Q: What is the target, and where does the binder sit?

A: It is a DUF4168 domain-containing protein from Prevotellaceae, possibly just one domain of it. The binder, a nanobody, sits on a mostly helical surface. Structures and binding outcomes here are all computed predictions, with no assay behind them.

Q: Here is the target: MKKIFLTMIALLCMTTAFAKNEAAAPEATNVAAYDLNININRLSDALNLTNDQKEAVENIYNMFNTEMSYATQYSSSEREIMVKRAIDTDVKHMSYVLNDEQMSKYMAILNATIKNRGIIK

And the starting nanobody, numbered sequentially along its chain: DVQLVESGGGLVQAGGSLRLSCAASGFTSSNSFMYWGRQAPGKGREWVSGILGDGGFAAYASSVKGRFTISRDNAKNTLYLQMNNLKPEDTALYYCVKVDVDGGDEGIILTIEQYWGQGTQVTVSS

The first variant has D54L and G103V. Asp54 in CDR2 lies against the target's Lys121, hydrogen-bonded backbone to backbone, while Gly103 in CDR3 has no regular partner. Could these mutations cost the binder some grip?

A: No, the predicted grip stays about the same. Leu54 keeps the backbone bond and also reaches the target's Lys115, and Val103's backbone bonds to its Asn116. The binder's Gln114 loses a hydrogen bond, so gains and losses may cancel. The start remains the working design.

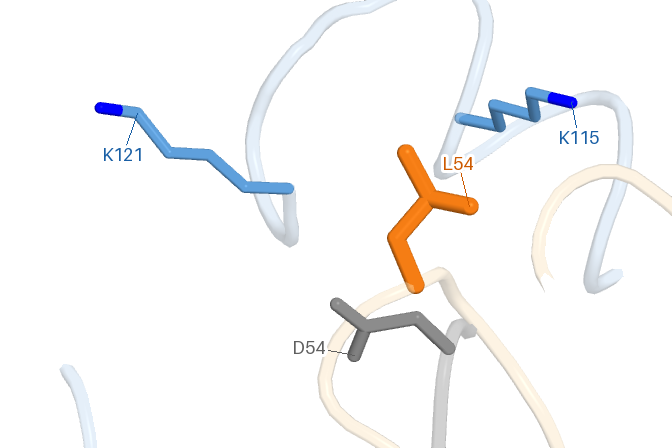
D54L beside the target's Lys115 and Lys121, with the old side chain gray, the new one orange and target residues blue. These views use one predicted model apiece and draw its polar contacts as dashes; the text counts only contacts that most of the models share.

Q: Gly53's backbone bonds to the target's Asn111, and Gln114 in CDR3 bonds to its Ser104. Do G53E and Q114T leave binding intact?

A: No, they are predicted to impair it severely. The variant has no reliable placement on the target, so neither mutation can be singled out.

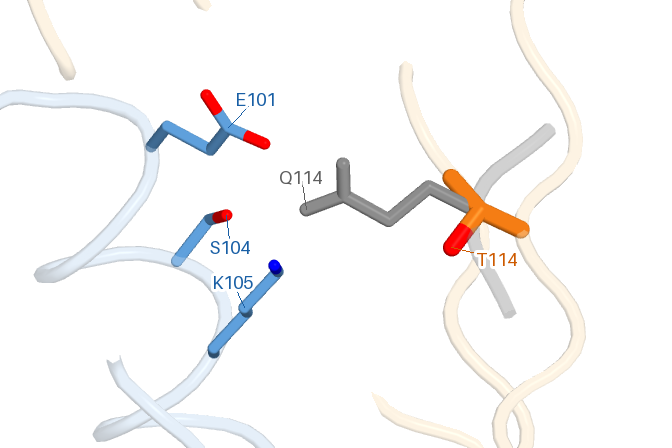
Q114T laid onto the earlier pose, near the target's Glu101, Ser104 and Lys105.

Q: In CDR3, Glu106 grazes the target's Arg117, and Ile112 rests on its Lys105 and Ile109. Rate E106R with I112T.

A: Neutral, most likely, and the working design stays. Arg106 puts positive charge near Arg117, and the smaller Thr112 only brushes its partners. Both look unfavorable, so perhaps these contacts matter little here.

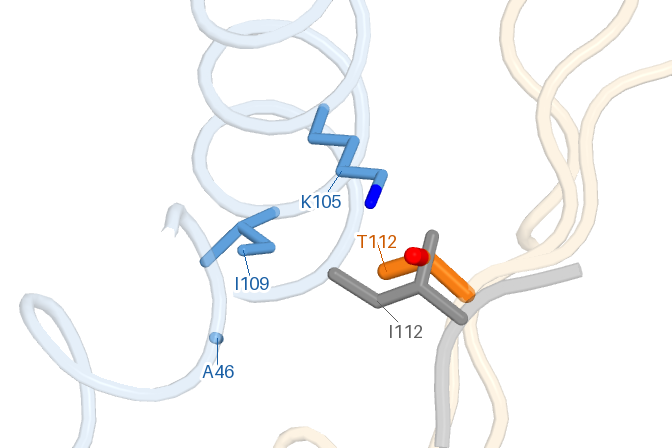
I112T with the target's Ala46, Lys105 and Ile109.

Q: Would the binder do better or worse after G53F and Q114H, at the positions bonded to the target's Asn111 and Ser104?

A: Neither, predicted binding is similar, and the pair is not kept. Both hydrogen bonds survive. Phe53 nestles among the target's Ile87, Asn111, Ile114, Lys115 and Ile120, and His114 meets its Lys105. There is evidently room for a ring at 53, though the binder's Phe33 loses touch with Asn111.

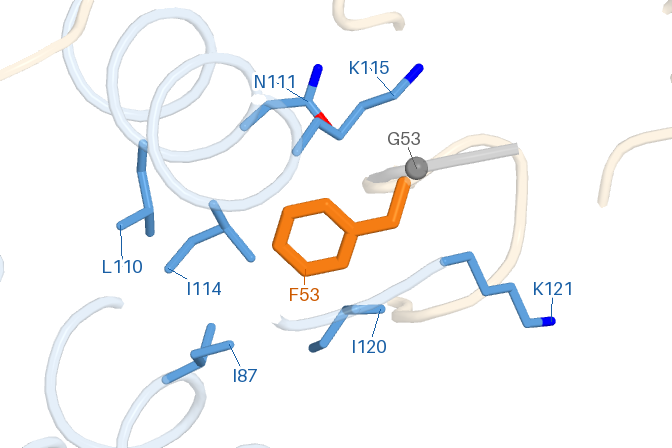
G53F among the target's Ile87, Asn111, Ile114, Lys115 and Ile120.

Q: In CDR2, Leu52 sits on the target's Met107 and Asn111, and Ala59 skims its Val91 and Met107. How would you describe the impact of L52Q with A59G?

A: Strongly negative, most likely, with no dependable pose. Polar glutamine may suit the greasy methionine poorly, and glycine may loosen the strand.

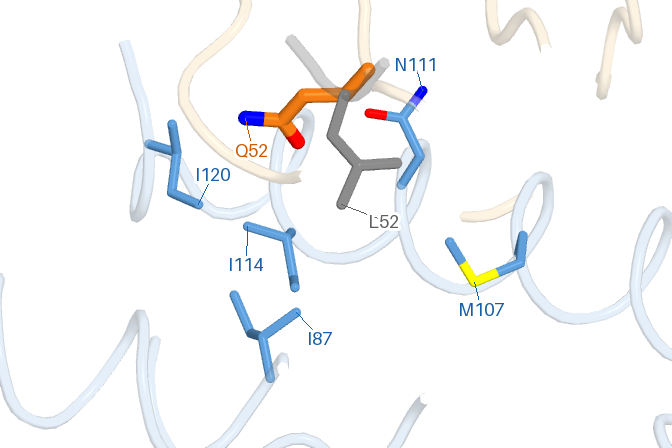
L52Q near the target's Ile87, Met107 and Asn111.

Q: Gly56 in CDR2 has no lasting contact, and Gln114 bonds to the target's Ser104. Could G56S and Q114E weaken the grip?

A: Yes, the predicted grip loosens. The pose is uncertain, leaving no contacts to explain why.

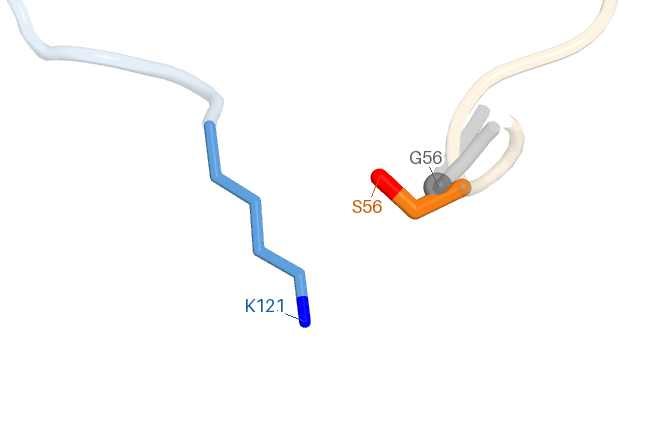
G56S laid onto the earlier pose, near the target's Lys121.

Q: Phe33 in CDR1 covers the target's Met107, Ala108 and Asn111, while Asp105 in CDR3 just reaches its Asn116. Does binding survive F33W with D105R?

A: No, it is predicted to suffer badly, and no clear pose emerges. Tryptophan may be too bulky against this helix, but the charge reversal could equally be responsible.

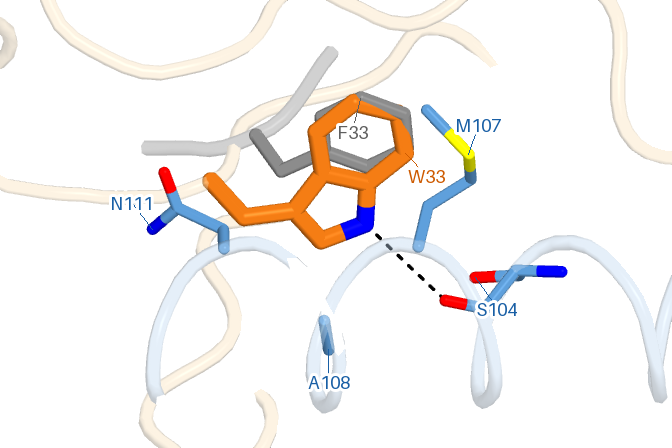
F33W with the target's Ser104, Met107, Ala108 and Asn111.

Q: Rate G53L with I112V. Gly53 bonds to the target's Asn111, and Ile112 leans on its Lys105 and Ile109.

A: Harmful, most likely, with no trustworthy pose. Earlier variants tolerated phenylalanine at 53 and threonine at 112, so size alone is a poor explanation.

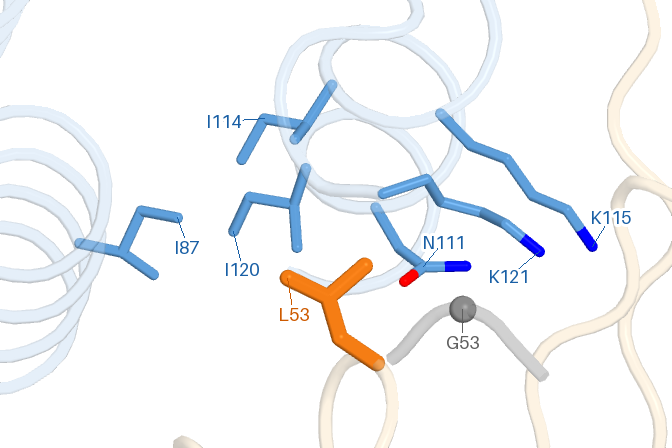
G53L among the target's Ile87, Asn111, Ile114 and Ile120.

Q: Leu52 contacts the target's Met107 and Asn111, and Gly107 in CDR3 grazes its Ile38, Asn39 and Arg42. Is binding better or worse after L52Q with G107A?

A: Worse, by the prediction, and the pose is unresolved. Both variants carrying Gln52 fall back, suggesting this position needs a nonpolar side chain, though it never changes alone.

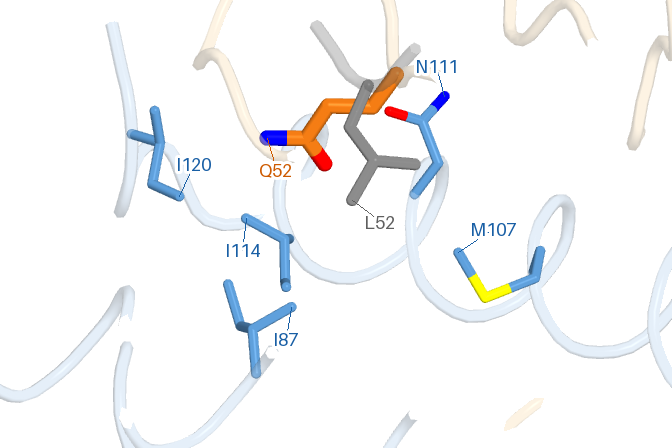
L52Q with the target's Met107, Asn111 and Ile114.

Q: Tyr35 in CDR1 touches and hydrogen-bonds to the target's Ser104, and Phe57 in CDR2 lies across its Lys84, Ile87 and Asp88. What is the impact of Y35T with F57A?

A: Strongly positive, most likely, and this becomes the working design. The binder shifts: Thr35 makes no regular contact, and Ala57 meets the target's Val91. The framework's Trp47 settles against the target's Asp100 and Ser104, and Asn31 in CDR1 reaches its Lys115, while the binder's Ile109 and Gln114 lose contacts. Removing the rings may let the nanobody seat better, though their separate effects are unknown.

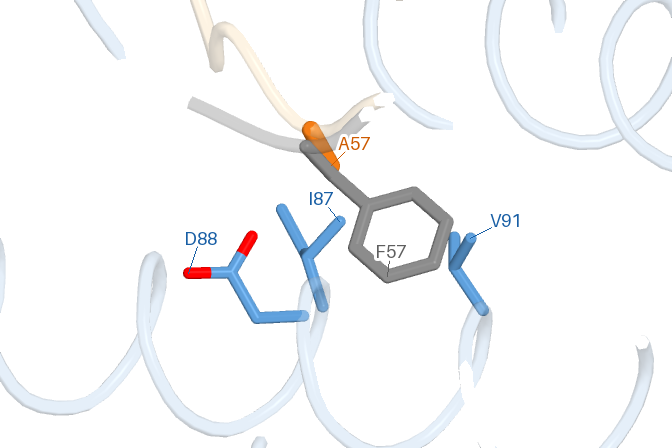
F57A with the old binder laid onto the new pose, near the target's Ile87, Asp88 and Val91.

Q: Neither Gly103 nor Ile109 in CDR3 now has a consistent partner. Could G103L and I109P cost some grip?

A: No, the predicted grip tightens, and both are carried forward. The pose moves again, and Asn31 leaves the target's Lys115. Leu103 covers the target's Ala112 and Thr113 and bonds through its backbone to Arg42, which Pro109 brushes. Leucine plausibly buries exposed helix surface, while proline may stiffen the loop.

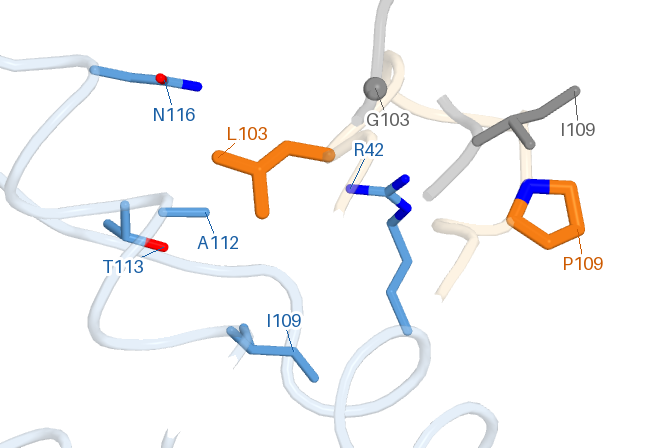
G103L and I109P with the old binder laid onto the new pose, near the target's Arg42, Ile109, Ala112 and Thr113.

Q: Phe33 still covers the target's Met107, Ala108 and Asn111, and Gly104 in CDR3 only skims its Arg42. Do F33Y and G104D leave binding intact?

A: Yes, and they are predicted to improve it, so both join the working design. Tyr33 keeps the same partners, Asp104 forms a salt bridge with Arg42, and Asn31 gains contacts with the target's Asn111, Lys115 and Lys121. The charge pairing is an appealing explanation, but tyrosine may contribute too.

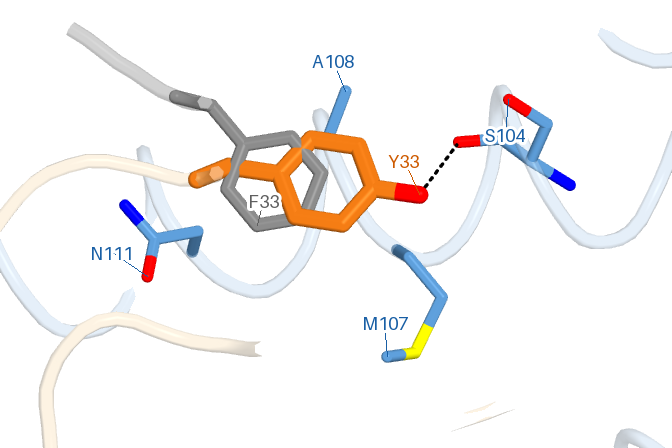
F33Y against the target's Met107, Ala108 and Asn111.

Q: Asn31 hydrogen-bonds to the target's Asn111, Lys115 and the backbone of Lys121, and Ala57 touches its Val91. Rate N31G with A57L.

A: Harmful to predicted binding, so the pair is dropped. Gly31 retains only the backbone bond to Asn111. Leu57 trades Val91 for the target's Ile87 and Asp88, which Phe57 once touched. Lost polar bonds, renewed bulk or both may account for it.

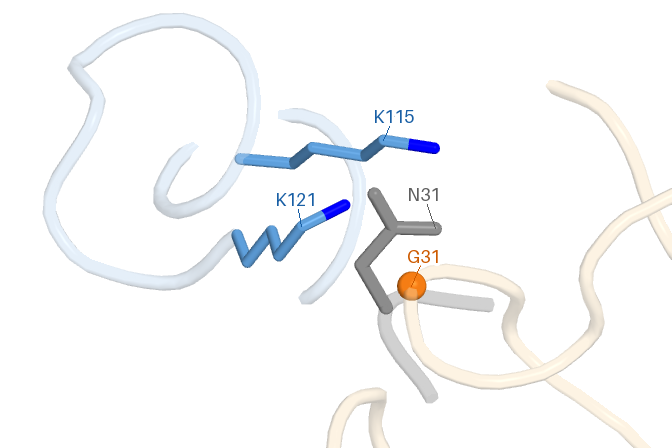
N31G beside the target's Lys115 and Lys121.

Q: Leu52 now rests on the target's Met107, Leu110 and Asn111, and Leu103 on its Ala112 and Thr113. Would binding be better or worse after L52Y and L103F?

A: Much worse, according to the prediction. Phe103 keeps its partners, but Tyr52 leaves Met107 and Leu110 for the target's Ile87, Ile114 and Ile120. The binder's Asn31 and Gly53 both lose their backbone bonds to Asn111, suggesting the larger ring at 52 disturbs that anchor.

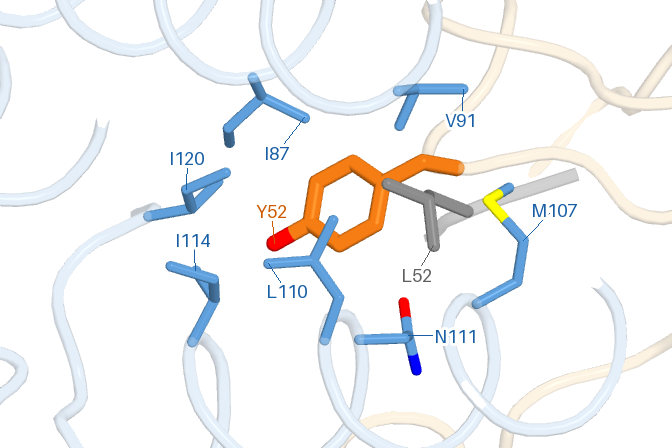
L52Y among the target's Ile87, Met107, Leu110, Asn111, Ile114 and Ile120.

Q: Asn31 bonds to the target's Asn111, Lys115 and Lys121, and Gly53 to its Asn111. How would you describe the impact of N31Y with G53S?

A: Strongly negative, most likely. Ser53 keeps the backbone bond and touches Lys115, but Tyr31 exchanges asparagine's hydrogen bonds for one to the target's Asn116, lying along Ala112 and Lys115. The binder shifts, pulling Trp47 off the target's Ser104 and Ala57 off its Val91. As with glycine, losing asparagine's network may be the cost.

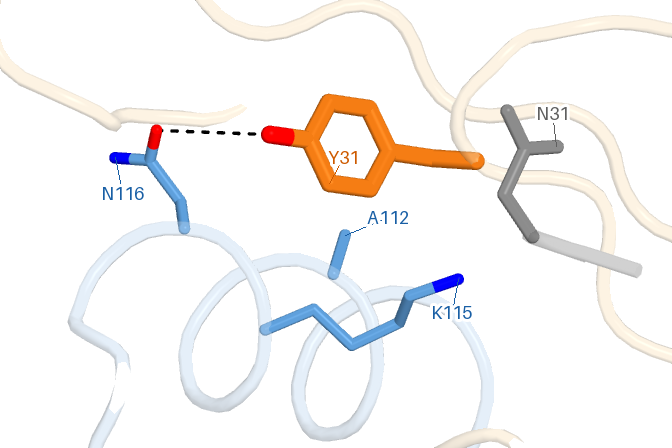
N31Y with the old binder laid onto the new pose, near the target's Ala112, Lys115 and Asn116.

Q: Which design comes out best overall?

A: The working design with F33Y, Y35T, F57A, G103L, G104D and I109P, which has a confidently modelled interface and is predicted to bind far better than the start: DVQLVESGGGLVQAGGSLRLSCAASGFTSSNSYMTWGRQAPGKGREWVSGILGDGGAAAYASSVKGRFTISRDNAKNTLYLQMNNLKPEDTALYYCVKVDVDLDDEGIPLTIEQYWGQGTQVTVSS

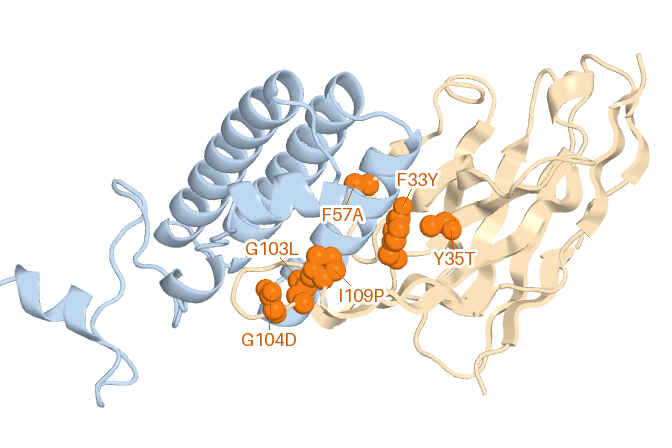
The final complex, with the target pale blue, the binder pale orange and the changed side chains as orange spheres.

Q: What does this target want from a binder?

A: The predictions favor close coverage of the helix around the target's Met107 and Asn111. The binder supplies it with tyrosine or phenylalanine at 33, leucine at 52, and backbone bonds from Asn31 and Gly53. Asn31's compact polar side chain also holds the target's Lys115 and Lys121. Further along, the framework's Trp47 covers the target's Asp100, Met103 and Ser104, and Ser62 bonds to Asp100, with small residues favored at binder positions 35 and 57.

In CDR3, the predictions favor leucine at 103 over the target's Ala112 and Thr113, proline at 109, and acidic side chains at 104 and 106 pairing with the target's Arg42, which the binder's Ile108 also touches.

They argue against glutamine or tyrosine at 52, tryptophan at 33, renewed bulk at 57 and replacing Asn31, and no change at 53 comes with a gain. Since every variant carries paired mutations, these preferences are inferences.